User: The target is an EthD domain-containing protein, and the binder is an antibody Fv. Where do they meet?
Target sequence: MIKFAYMINRIDGISYDEFVDYHRQRHAPLFTSIPEARQYVRKYAVSHPVPAPGYPVPAFDGMTEIWFDSWEDINNFFSSANYKELVQPDERTFVDHDSVAVMVTEEKVIIS
Starting antibody: VH: EVQLVESGGGLVQPGGSLRLSCAASGFTSDTNAMHWVRQAPGKGLEWVGLILSYIDLIIYDPKFQDRATISADNSKNTAYLQMNSLRAEDTAVYYCARSKRNYLAYWGQGTLVTVSS VL: DIQMTQSPSSLSASVGDRVTITCRASRDIIYFINWYQQKPGKAPKVLIYYANRLYEGVPSRFSGSGSGTDYTLTISSLQPEDFATYYCLQNYSSPRTFGQGTKVEIK

In silico complex, binder last:
């Protein structure tokens, strides 16, 4: 199984709680609403920093993780019309694309 | 060489209105917010609100929402603060500030508004 | 609204002293705090963002720390140019709110 990991920062001008609310309450439902998400996406999770005394100040405001069966499914999903026309423009309203970090990984579950 | 220049301050009667301008130069993007911050003489800083033109977002401190209007003219790289129903406690230096990654990175010199009979 | 309670309101210190200024938020703000310096007659300047990151050009004698509701600005060895008023600002939630300021004066 292949995981797309997407580390993000919020756009300038929005507060942290507005960013978290938009990500969870607006963007995530939009992401899951398109037919291609049902076709290609096996799991989808969004994560946001919490207080963690003794750990470094977070480098990012959030993380999105998306699981696919194959590399081809990643390509098919992100090149799809509904992703490009609906999801990608919505990302630009709350995500700072200049500071994004991406990994595409093979995930081996060690403890389940 | 980012510069912000406020204007439109001066003496105003109680109950009056004023429009402050913040002319920006050295910016090439509309993805950074413009904030208004004020400081009464001898007092601390007080956040008034912001505009982010990129997504048509305007946020006010609720204390000002009924009588303040923040707007922008992107063709002039200028943000505005309209204040109505002015009172003596509105006497302050008004700053505009441009944020970057959600901190106030660039500030103007401020413009003094005096509300007095 | 999130209240930022800054202390002390003022302090007197000598060149070379270690100075600490605290801000307490009325709720957990998860490192979303900035620190500003203001000299008389001038606009504020950013010192620290994201709780502990120095803005470019800010001397390393300035540092930020804290978590949760309690945050601190430290000046490790006070210099003549550091006599100013200092403010914290939270950007966890709207409206953004400043602390009331701390005036650092020469002894």
């Amino acid at each position: 199984m292949i995981k797309f990991a997407y580390m993000i920062n919020r756009i300038d001008g929005i507060s942290y709680d507005e960013f978290v609310d938009y990500h969870r309450q607006r963007h995530a439902p939009l992401f899951t609403s398109i037919p291609e998400a049902r076709q290609y996406v096996r799991k989808y999770a969004v994560s946001h920093p919490v207080p963690a005394p003794g750990y470094p100040v977070p480098a990012f405001d959030g993380m999105t993780e998306i699981w696919f069966d194959s590399w081809e499914d990643i390509n098919n999903f992100f090149s799809s019309a509904n992703y490009k026309e609906l999801v990608q423009p919505d990302e630009r309203t709350f995500v700072d694309h200049d500071s994004v970090a991406v990994m595409v990984t093979e995930e081996k579950v060690i403890i389940s | 060489e980012v510069q912000l220049v406020e204007s439109g301050g001066g003496l105003v009667q109680p109950g009056g209105s004023l429009r402050l301008s913040c002319a920006a130069s050295g910016f090439t993007s509309d993805t950074n917010a413009m904030h208004w911050v004020r400081q009464a003489p001898g007092k601390g800083l007080e956040w008034v609100g912001l505009i982010l033109s990129y997504i048509d977002l305007i946020i006010y401190d609720p204390k000002f929402q009924d009588r303040a209007t923040i707007s922008a003219d992107n063709s002039k790289n200028t943000a505005y603060l309209q204040m109505n129903s002015l009172r003596a406690e509105d006497t302050a230096v008004y700053y505009c500030a441009r944020s970057k990654r959600n901190y106030l990175a660039y500030w103007g010199q401020g413009t003094l508004v005096t509300v007095s009979s | 609204d999130i209240q930022m309670t800054q202390s002390p309101s003022s302090l007197s210190a000598s060149v070379g002293d270690r100075v600490t200024i605290t801000c307490r938020a009325s709720r957990d703000i998860i490192y979303f705090i900035n620190w500003y310096q203001q000299k008389p007659g001038k606009a504020p300047k950013v010192l620290i963002y994201y709780a502990n990151r120095l803005y470019e050009g800010v001397p390393s004698r300035f540092s930020g720390s804290g978590s949760g509701t309690d945050y601190t600005l430290t000046i490790s060895s006070l210099q003549p140019e550091d006599f100013a008023t200092y403010y914290c600002l939270q950007n966890y939630s709207s409206p953004r709110t400043f602390g009331q300021g701390t005036k650092v004066e020469i002894k």

Advisor: The site spans the target's R10–S15 loop, helical Y16–E18, a proline-rich stretch from P49 to D61, and helical R92 and T93. Numbering is sequential along each chain, and residues without a heavy-chain or light-chain label are the target's. All structures and binding outcomes here are computed predictions, not measurements. Each step modifies the incumbent, the best design so far.

User: Step 1 is heavy-chain S99->G + heavy-chain R101->K + light-chain I30->E. The serine and arginine hydrogen-bond to D12, and the isoleucine packs against P49, V50 and P51. Gain, loss or no change?

Advisor: A large predicted loss, with no reliable pose. Removing a D12 partner or putting charge against a nonpolar patch could each contribute.

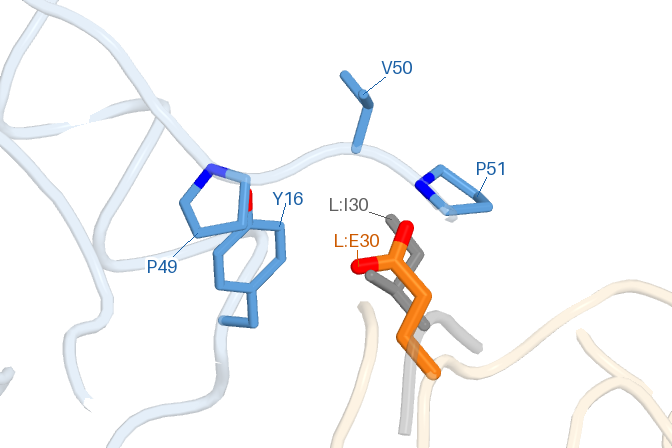
Light-chain I30->E beside target Y16 and P49–P51, with the old side chain gray, the new one orange and target residues blue. These views use one predicted model apiece and draw its polar contacts as dashes; some don't hold up in repeat predictions, and the text doesn't count them.

User: Step 2 is heavy-chain Y54->D + heavy-chain N102->V + light-chain S94->D. These hydrogen-bond to R92, the I11–G13 stretch and E18, respectively. Would this disrupt binding?

Advisor: Yes, severely, in the prediction. No dependable pose emerges. Valine lacks asparagine's polar amide and aspartate may repel E18, but the effects are inseparable.

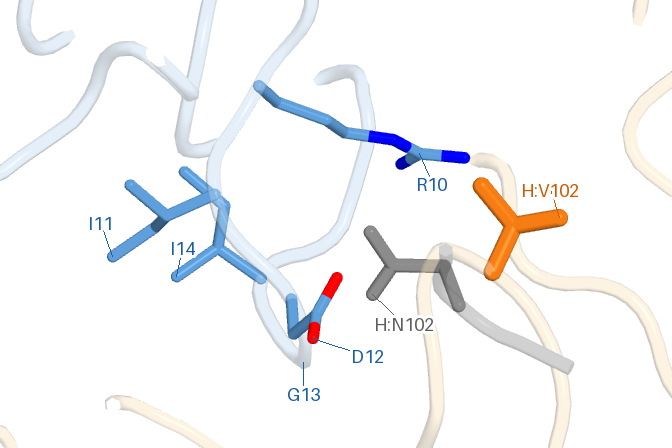
Heavy-chain N102->V with target R10–I14.

User: Step 3 is heavy-chain L50->F, where leucine rests on G13. True or false: this would favor binding.

Advisor: False; it is predicted to disfavor binding strongly, leaving the pose uncertain. The ring may be too bulky so near the target backbone.

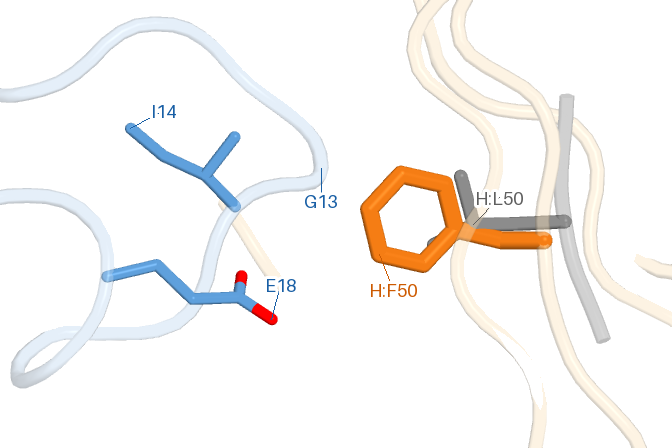
Heavy-chain L50->F with target G13, I14 and E18.

User: Step 4 is light-chain R96->G. Arginine hydrogen-bonds to the G13 backbone and lies against S15. Does this weaken the interaction?

Advisor: Yes, the modelled interaction weakens. Glycine makes no stable contact, and light-chain S94 loses its bond to E18. Arginine's reach probably helps secure the loop.

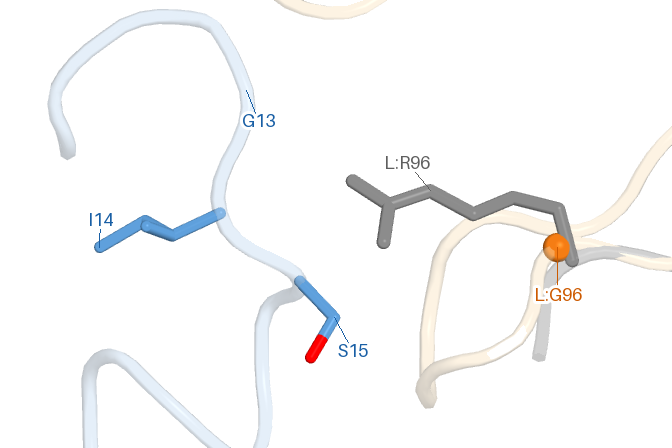
Light-chain R96->G with target G13–S15.

User: Step 5 is light-chain Y50->F. Tyrosine contacts V57 and hydrogen-bonds to D61. What consequence does this have?

Advisor: Predicted binding becomes much weaker. The ring still meets V57, but the D61 bond disappears, as does light-chain N52's contact with V57. A wholly nonpolar ring may suit this spot poorly.

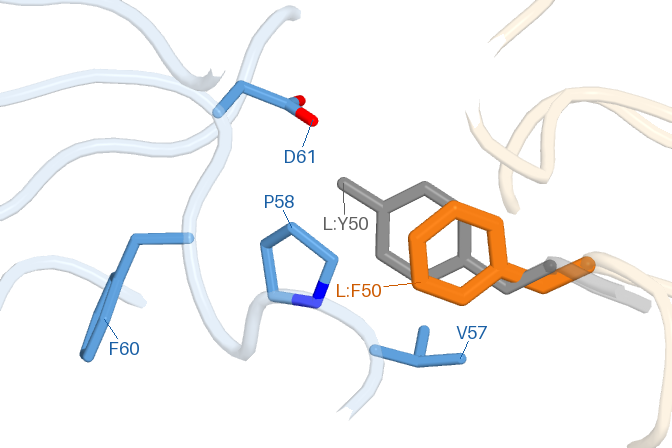
Light-chain Y50->F with target V57, P58, F60 and D61.

User: Step 6 is light-chain N52->F + light-chain N91->Y. The first asparagine touches V57, and the second hydrogen-bonds to R10 and Y16. Gain, loss or no change?

Advisor: A large computed loss. The complex cannot be placed confidently, so neither substitution can be singled out.

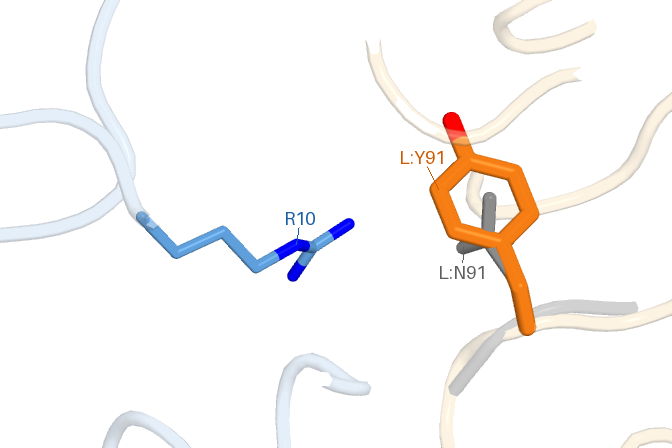
Light-chain N91->Y with target R10.

User: Step 7 is light-chain A51->T, where alanine has no lasting target contact. Would this disrupt binding?

Advisor: No, it enhances predicted binding and becomes the incumbent. Threonine reaches V57, heavy-chain I55 meets I11, and light-chain Y31 meets P51. Light-chain N91 adds a backbone bond to R10, though light-chain S94 loses its E18 bond. The slightly larger side chain probably fills a gap.

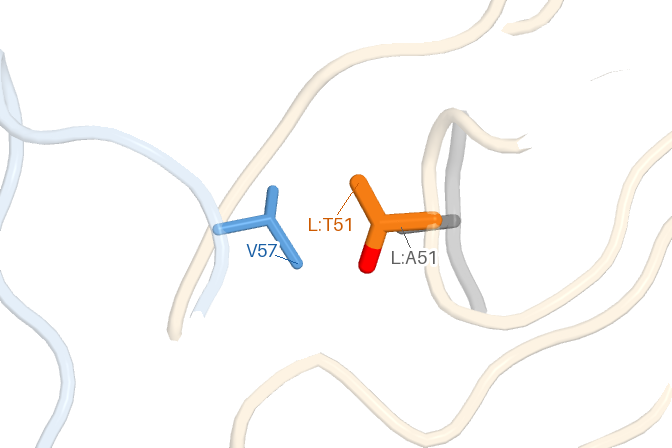
Light-chain A51->T with target V57.

User: Step 8 is light-chain Y31->L + light-chain F32->S. Tyrosine packs against P51, V57 and P58 and bonds to the A52 backbone; phenylalanine contacts R10 and Y16. True or false: this would favor binding.

Advisor: False; predicted binding falls sharply, with no trustworthy pose. Losing both rings may strip away too much packing.

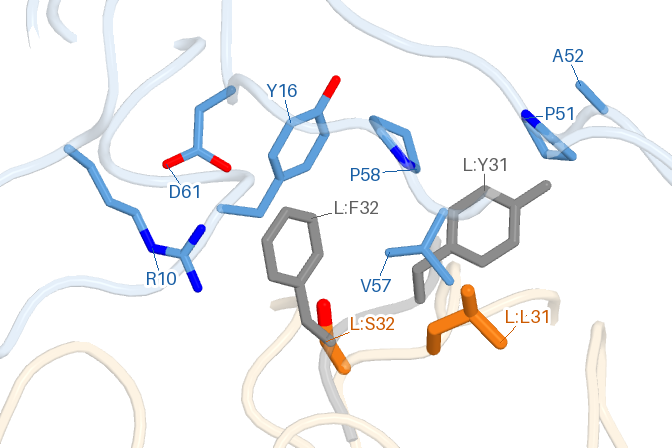
Light-chain Y31->L + light-chain F32->S with target R10, Y16, P51, A52, V57, P58 and D61.

User: Step 9 is heavy-chain R101->K alone. In the incumbent, arginine only grazes D12. Does this weaken the interaction?

Advisor: No, the modelled interaction is essentially unaffected, and the incumbent stays. Lysine keeps the charge and the marginal contact, so either seems acceptable.

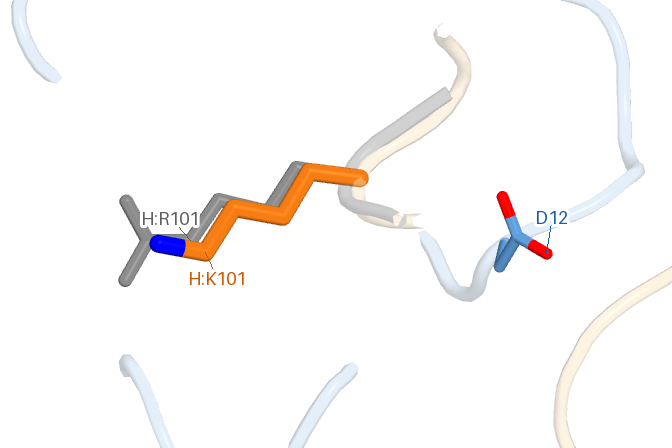
Heavy-chain R101->K with target D12.

User: Step 10 is light-chain N91->Y alone. Asparagine hydrogen-bonds to R10 through side chain and backbone. What is the consequence?

Advisor: Predicted binding becomes much weaker. Tyrosine merely rests against R10, and despite new contacts at I11 and P58, heavy-chain N102 loses its packing with R10 and light-chain R96 with S15. Leaving the R10 hydrogen bonds unreplaced probably hurts.

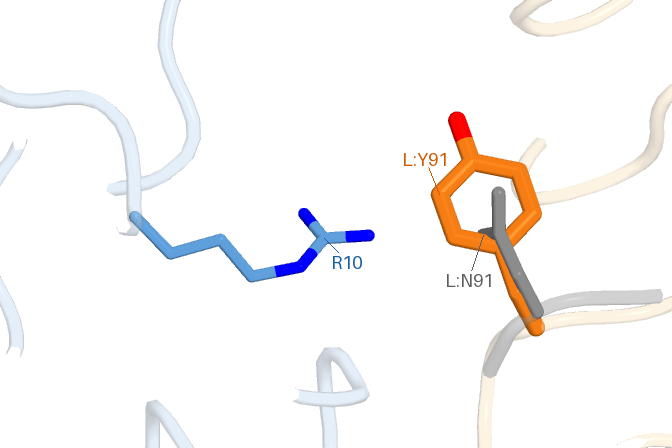
Light-chain N91->Y with target R10.

User: Step 11 is light-chain Y31->F. Tyrosine lies against P51, V57 and P58 and bonds to the A52 backbone. Gain, loss or no change?

Advisor: A large predicted loss. Phenylalanine keeps V57 and P58 but loses P51 and A52, and contacts at I11 and R10 slip too. The hydroxyl apparently anchors the ring.

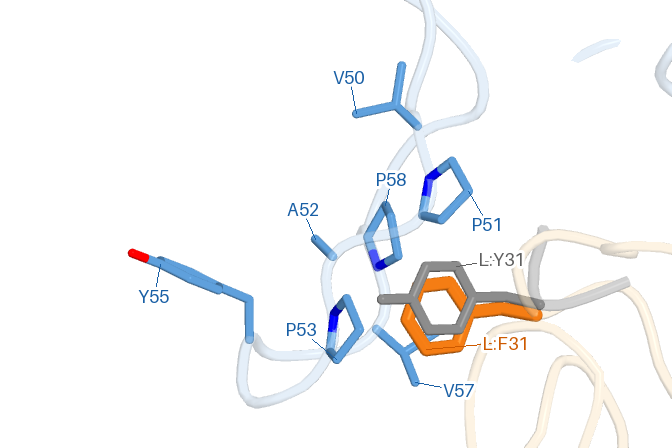
Light-chain Y31->F with target P51, A52, V57 and P58.

User: Step 12 is heavy-chain N102->L. Asparagine packs against R10 and D12 and hydrogen-bonds along I11–G13. Would this disrupt binding?

Advisor: Yes, predicted binding is badly disrupted. Leucine holds no steady contact. Heavy-chain R101 picks up N9 and R10, but contacts at R92, V50 and V57 are lost. As with valine, a nonpolar side chain probably cannot satisfy this exposed backbone.

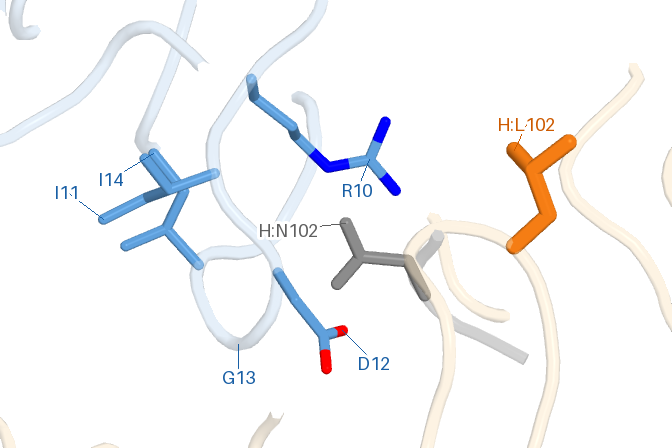
Heavy-chain N102->L with target R10–I14.

User: Step 13 is light-chain Y50->N + light-chain S94->N. Tyrosine now only packs against V57, and serine brushes S15 and E18. True or false: this would favor binding.

Advisor: True, by the prediction, and both substitutions join the incumbent. The asparagines make only faint contacts, the first with V57 and the second with S15 and D17, while heavy-chain Y54 gains packing with R92. These contacts explain little, and neither substitution earns separate credit.

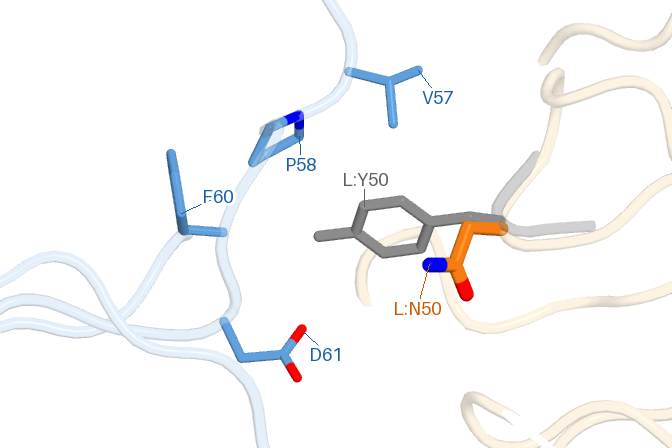
Light-chain Y50->N with target V57, P58, F60 and D61.

User: Step 14 is heavy-chain T31->Y + light-chain R53->Y. Threonine skims D12, and arginine skims P58 and A59. Does this weaken the interaction?

Advisor: No, predicted binding is about the same, so neither is kept. The heavy-chain tyrosine hardly reaches D12. The light-chain one packs against V57 and bonds to the V57 and P58 backbone, with no evident net benefit.

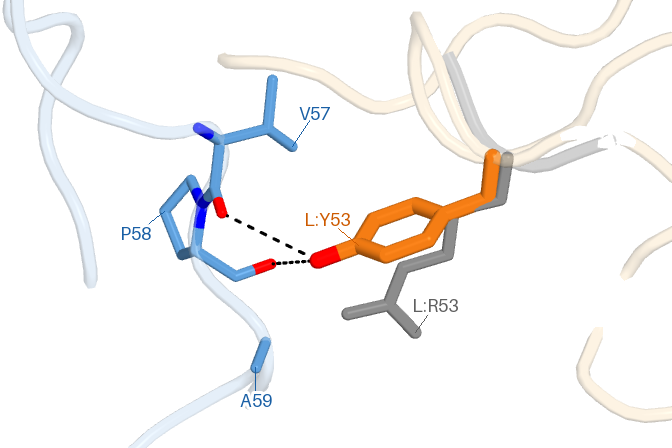
Light-chain R53->Y with target V57–A59.

User: Step 15 is light-chain I30->Q. Isoleucine sits against P49, V50 and P51. What consequence follows?

Advisor: Modelled binding becomes weaker. Glutamine contacts Y16 and P51 and bonds to the P49 backbone, but light-chain D28 and light-chain Y31 lose P51, and the latter its A52 bond. A branched hydrophobe probably seats this loop better.

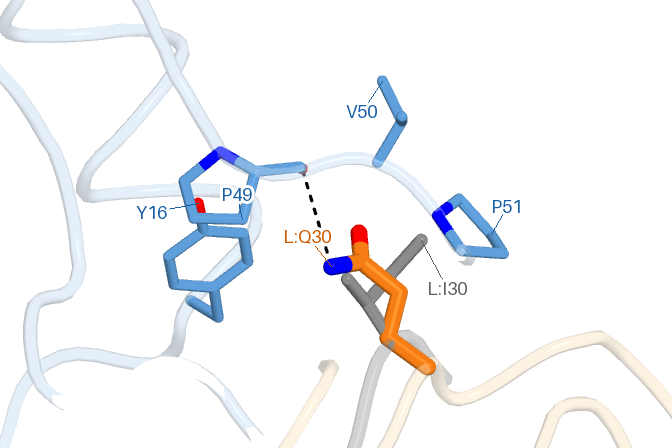
Light-chain I30->Q with target Y16 and P49–P51.

User: Step 16 is heavy-chain N32->H + light-chain Y92->G. Asparagine hydrogen-bonds to D12; tyrosine packs against Y16 and D17 and pairs with their backbone. Gain, loss or no change?

Advisor: A predicted loss. Histidine scarcely touches D12, and glycine keeps the backbone pairing but loses the packing. Either could be responsible.

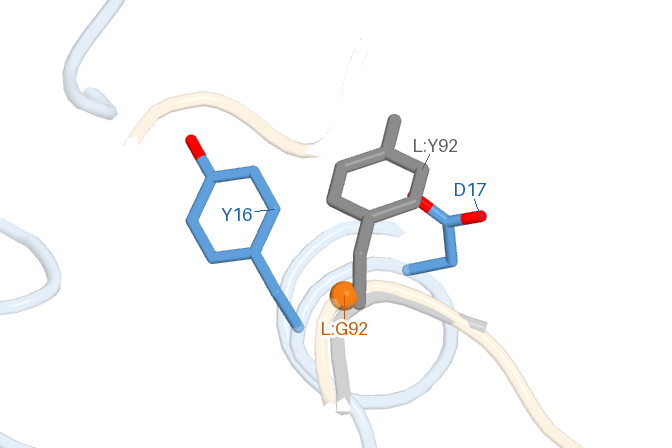
Light-chain Y92->G with target Y16 and D17.

User: Step 17 is heavy-chain R101->K + light-chain F32->N + light-chain N91->Y. Arginine grazes D12, phenylalanine contacts Y16 and D61, and asparagine hydrogen-bonds to R10 and Y16. Would this disrupt binding?

Advisor: No, it enhances predicted binding and becomes the incumbent. Lysine's backbone bonds to D12, and tyrosine packs against R10. Light-chain N32 contacts Y16 and hydrogen-bonds to R10, which no longer sits near the like charge of light-chain R96. Plausibly the smaller asparagine makes room for the tyrosine and supplies the bond missing in step 10, though no variant isolates this.

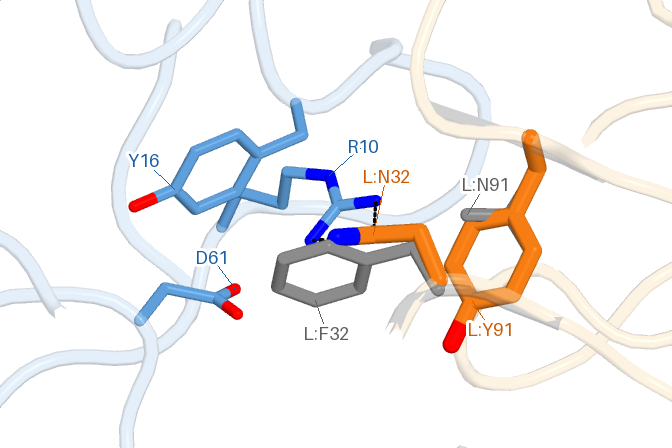
Light-chain N91->Y + light-chain F32->N with target R10, Y16 and D61.

User: Which design is best overall?

Advisor: The step 17 design, predicted to bind far better than the start, with a confidently modelled interface. It carries heavy-chain R101->K + light-chain F32->N + light-chain Y50->N + light-chain A51->T + light-chain N91->Y + light-chain S94->N.
Final antibody: VH: EVQLVESGGGLVQPGGSLRLSCAASGFTSDTNAMHWVRQAPGKGLEWVGLILSYIDLIIYDPKFQDRATISADNSKNTAYLQMNSLRAEDTAVYYCARSKKNYLAYWGQGTLVTVSS VL: DIQMTQSPSSLSASVGDRVTITCRASRDIIYNINWYQQKPGKAPKVLIYNTNRLYEGVPSRFSGSGSGTDYTLTISSLQPEDFATYYCLQYYSNPRTFGQGTKVEIK

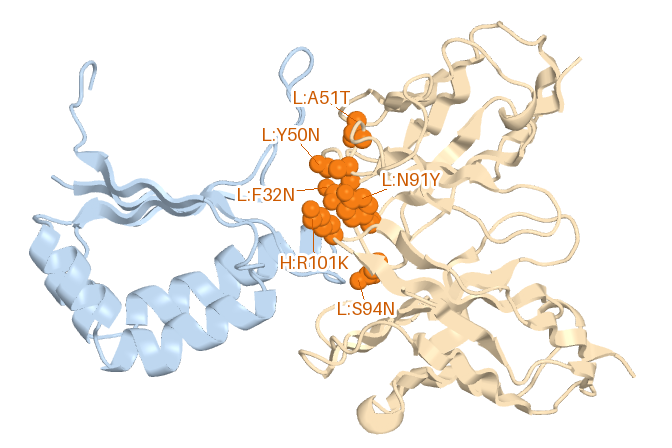
The whole final complex, with the target pale blue, the antibody pale orange and side chains that differ from the start as orange spheres.

User: What does this target want from a binder?

Advisor: Around R10–E18, the predictions favor polar partners: heavy-chain N102 and light-chain R96 for the loop backbone, heavy-chain N32 and heavy-chain S99 for D12, and a side chain that hydrogen-bonds to R10, from light-chain position 32 or 91. Light-chain Y92 adds backbone pairing and packing at Y16 and D17.

Along the proline-rich stretch, they favor hydrophobic light-chain I30, light-chain Y31 with its hydroxyl, and compact light-chain T51 against V57. Heavy-chain Y54 and heavy-chain I55 cover I11, R92 and T93.

They disfavor phenylalanine at position 50 of either chain, nonpolar replacements for heavy-chain N102, glycine in place of light-chain R96, and tyrosine at light-chain 91 without another hydrogen-bond partner for R10.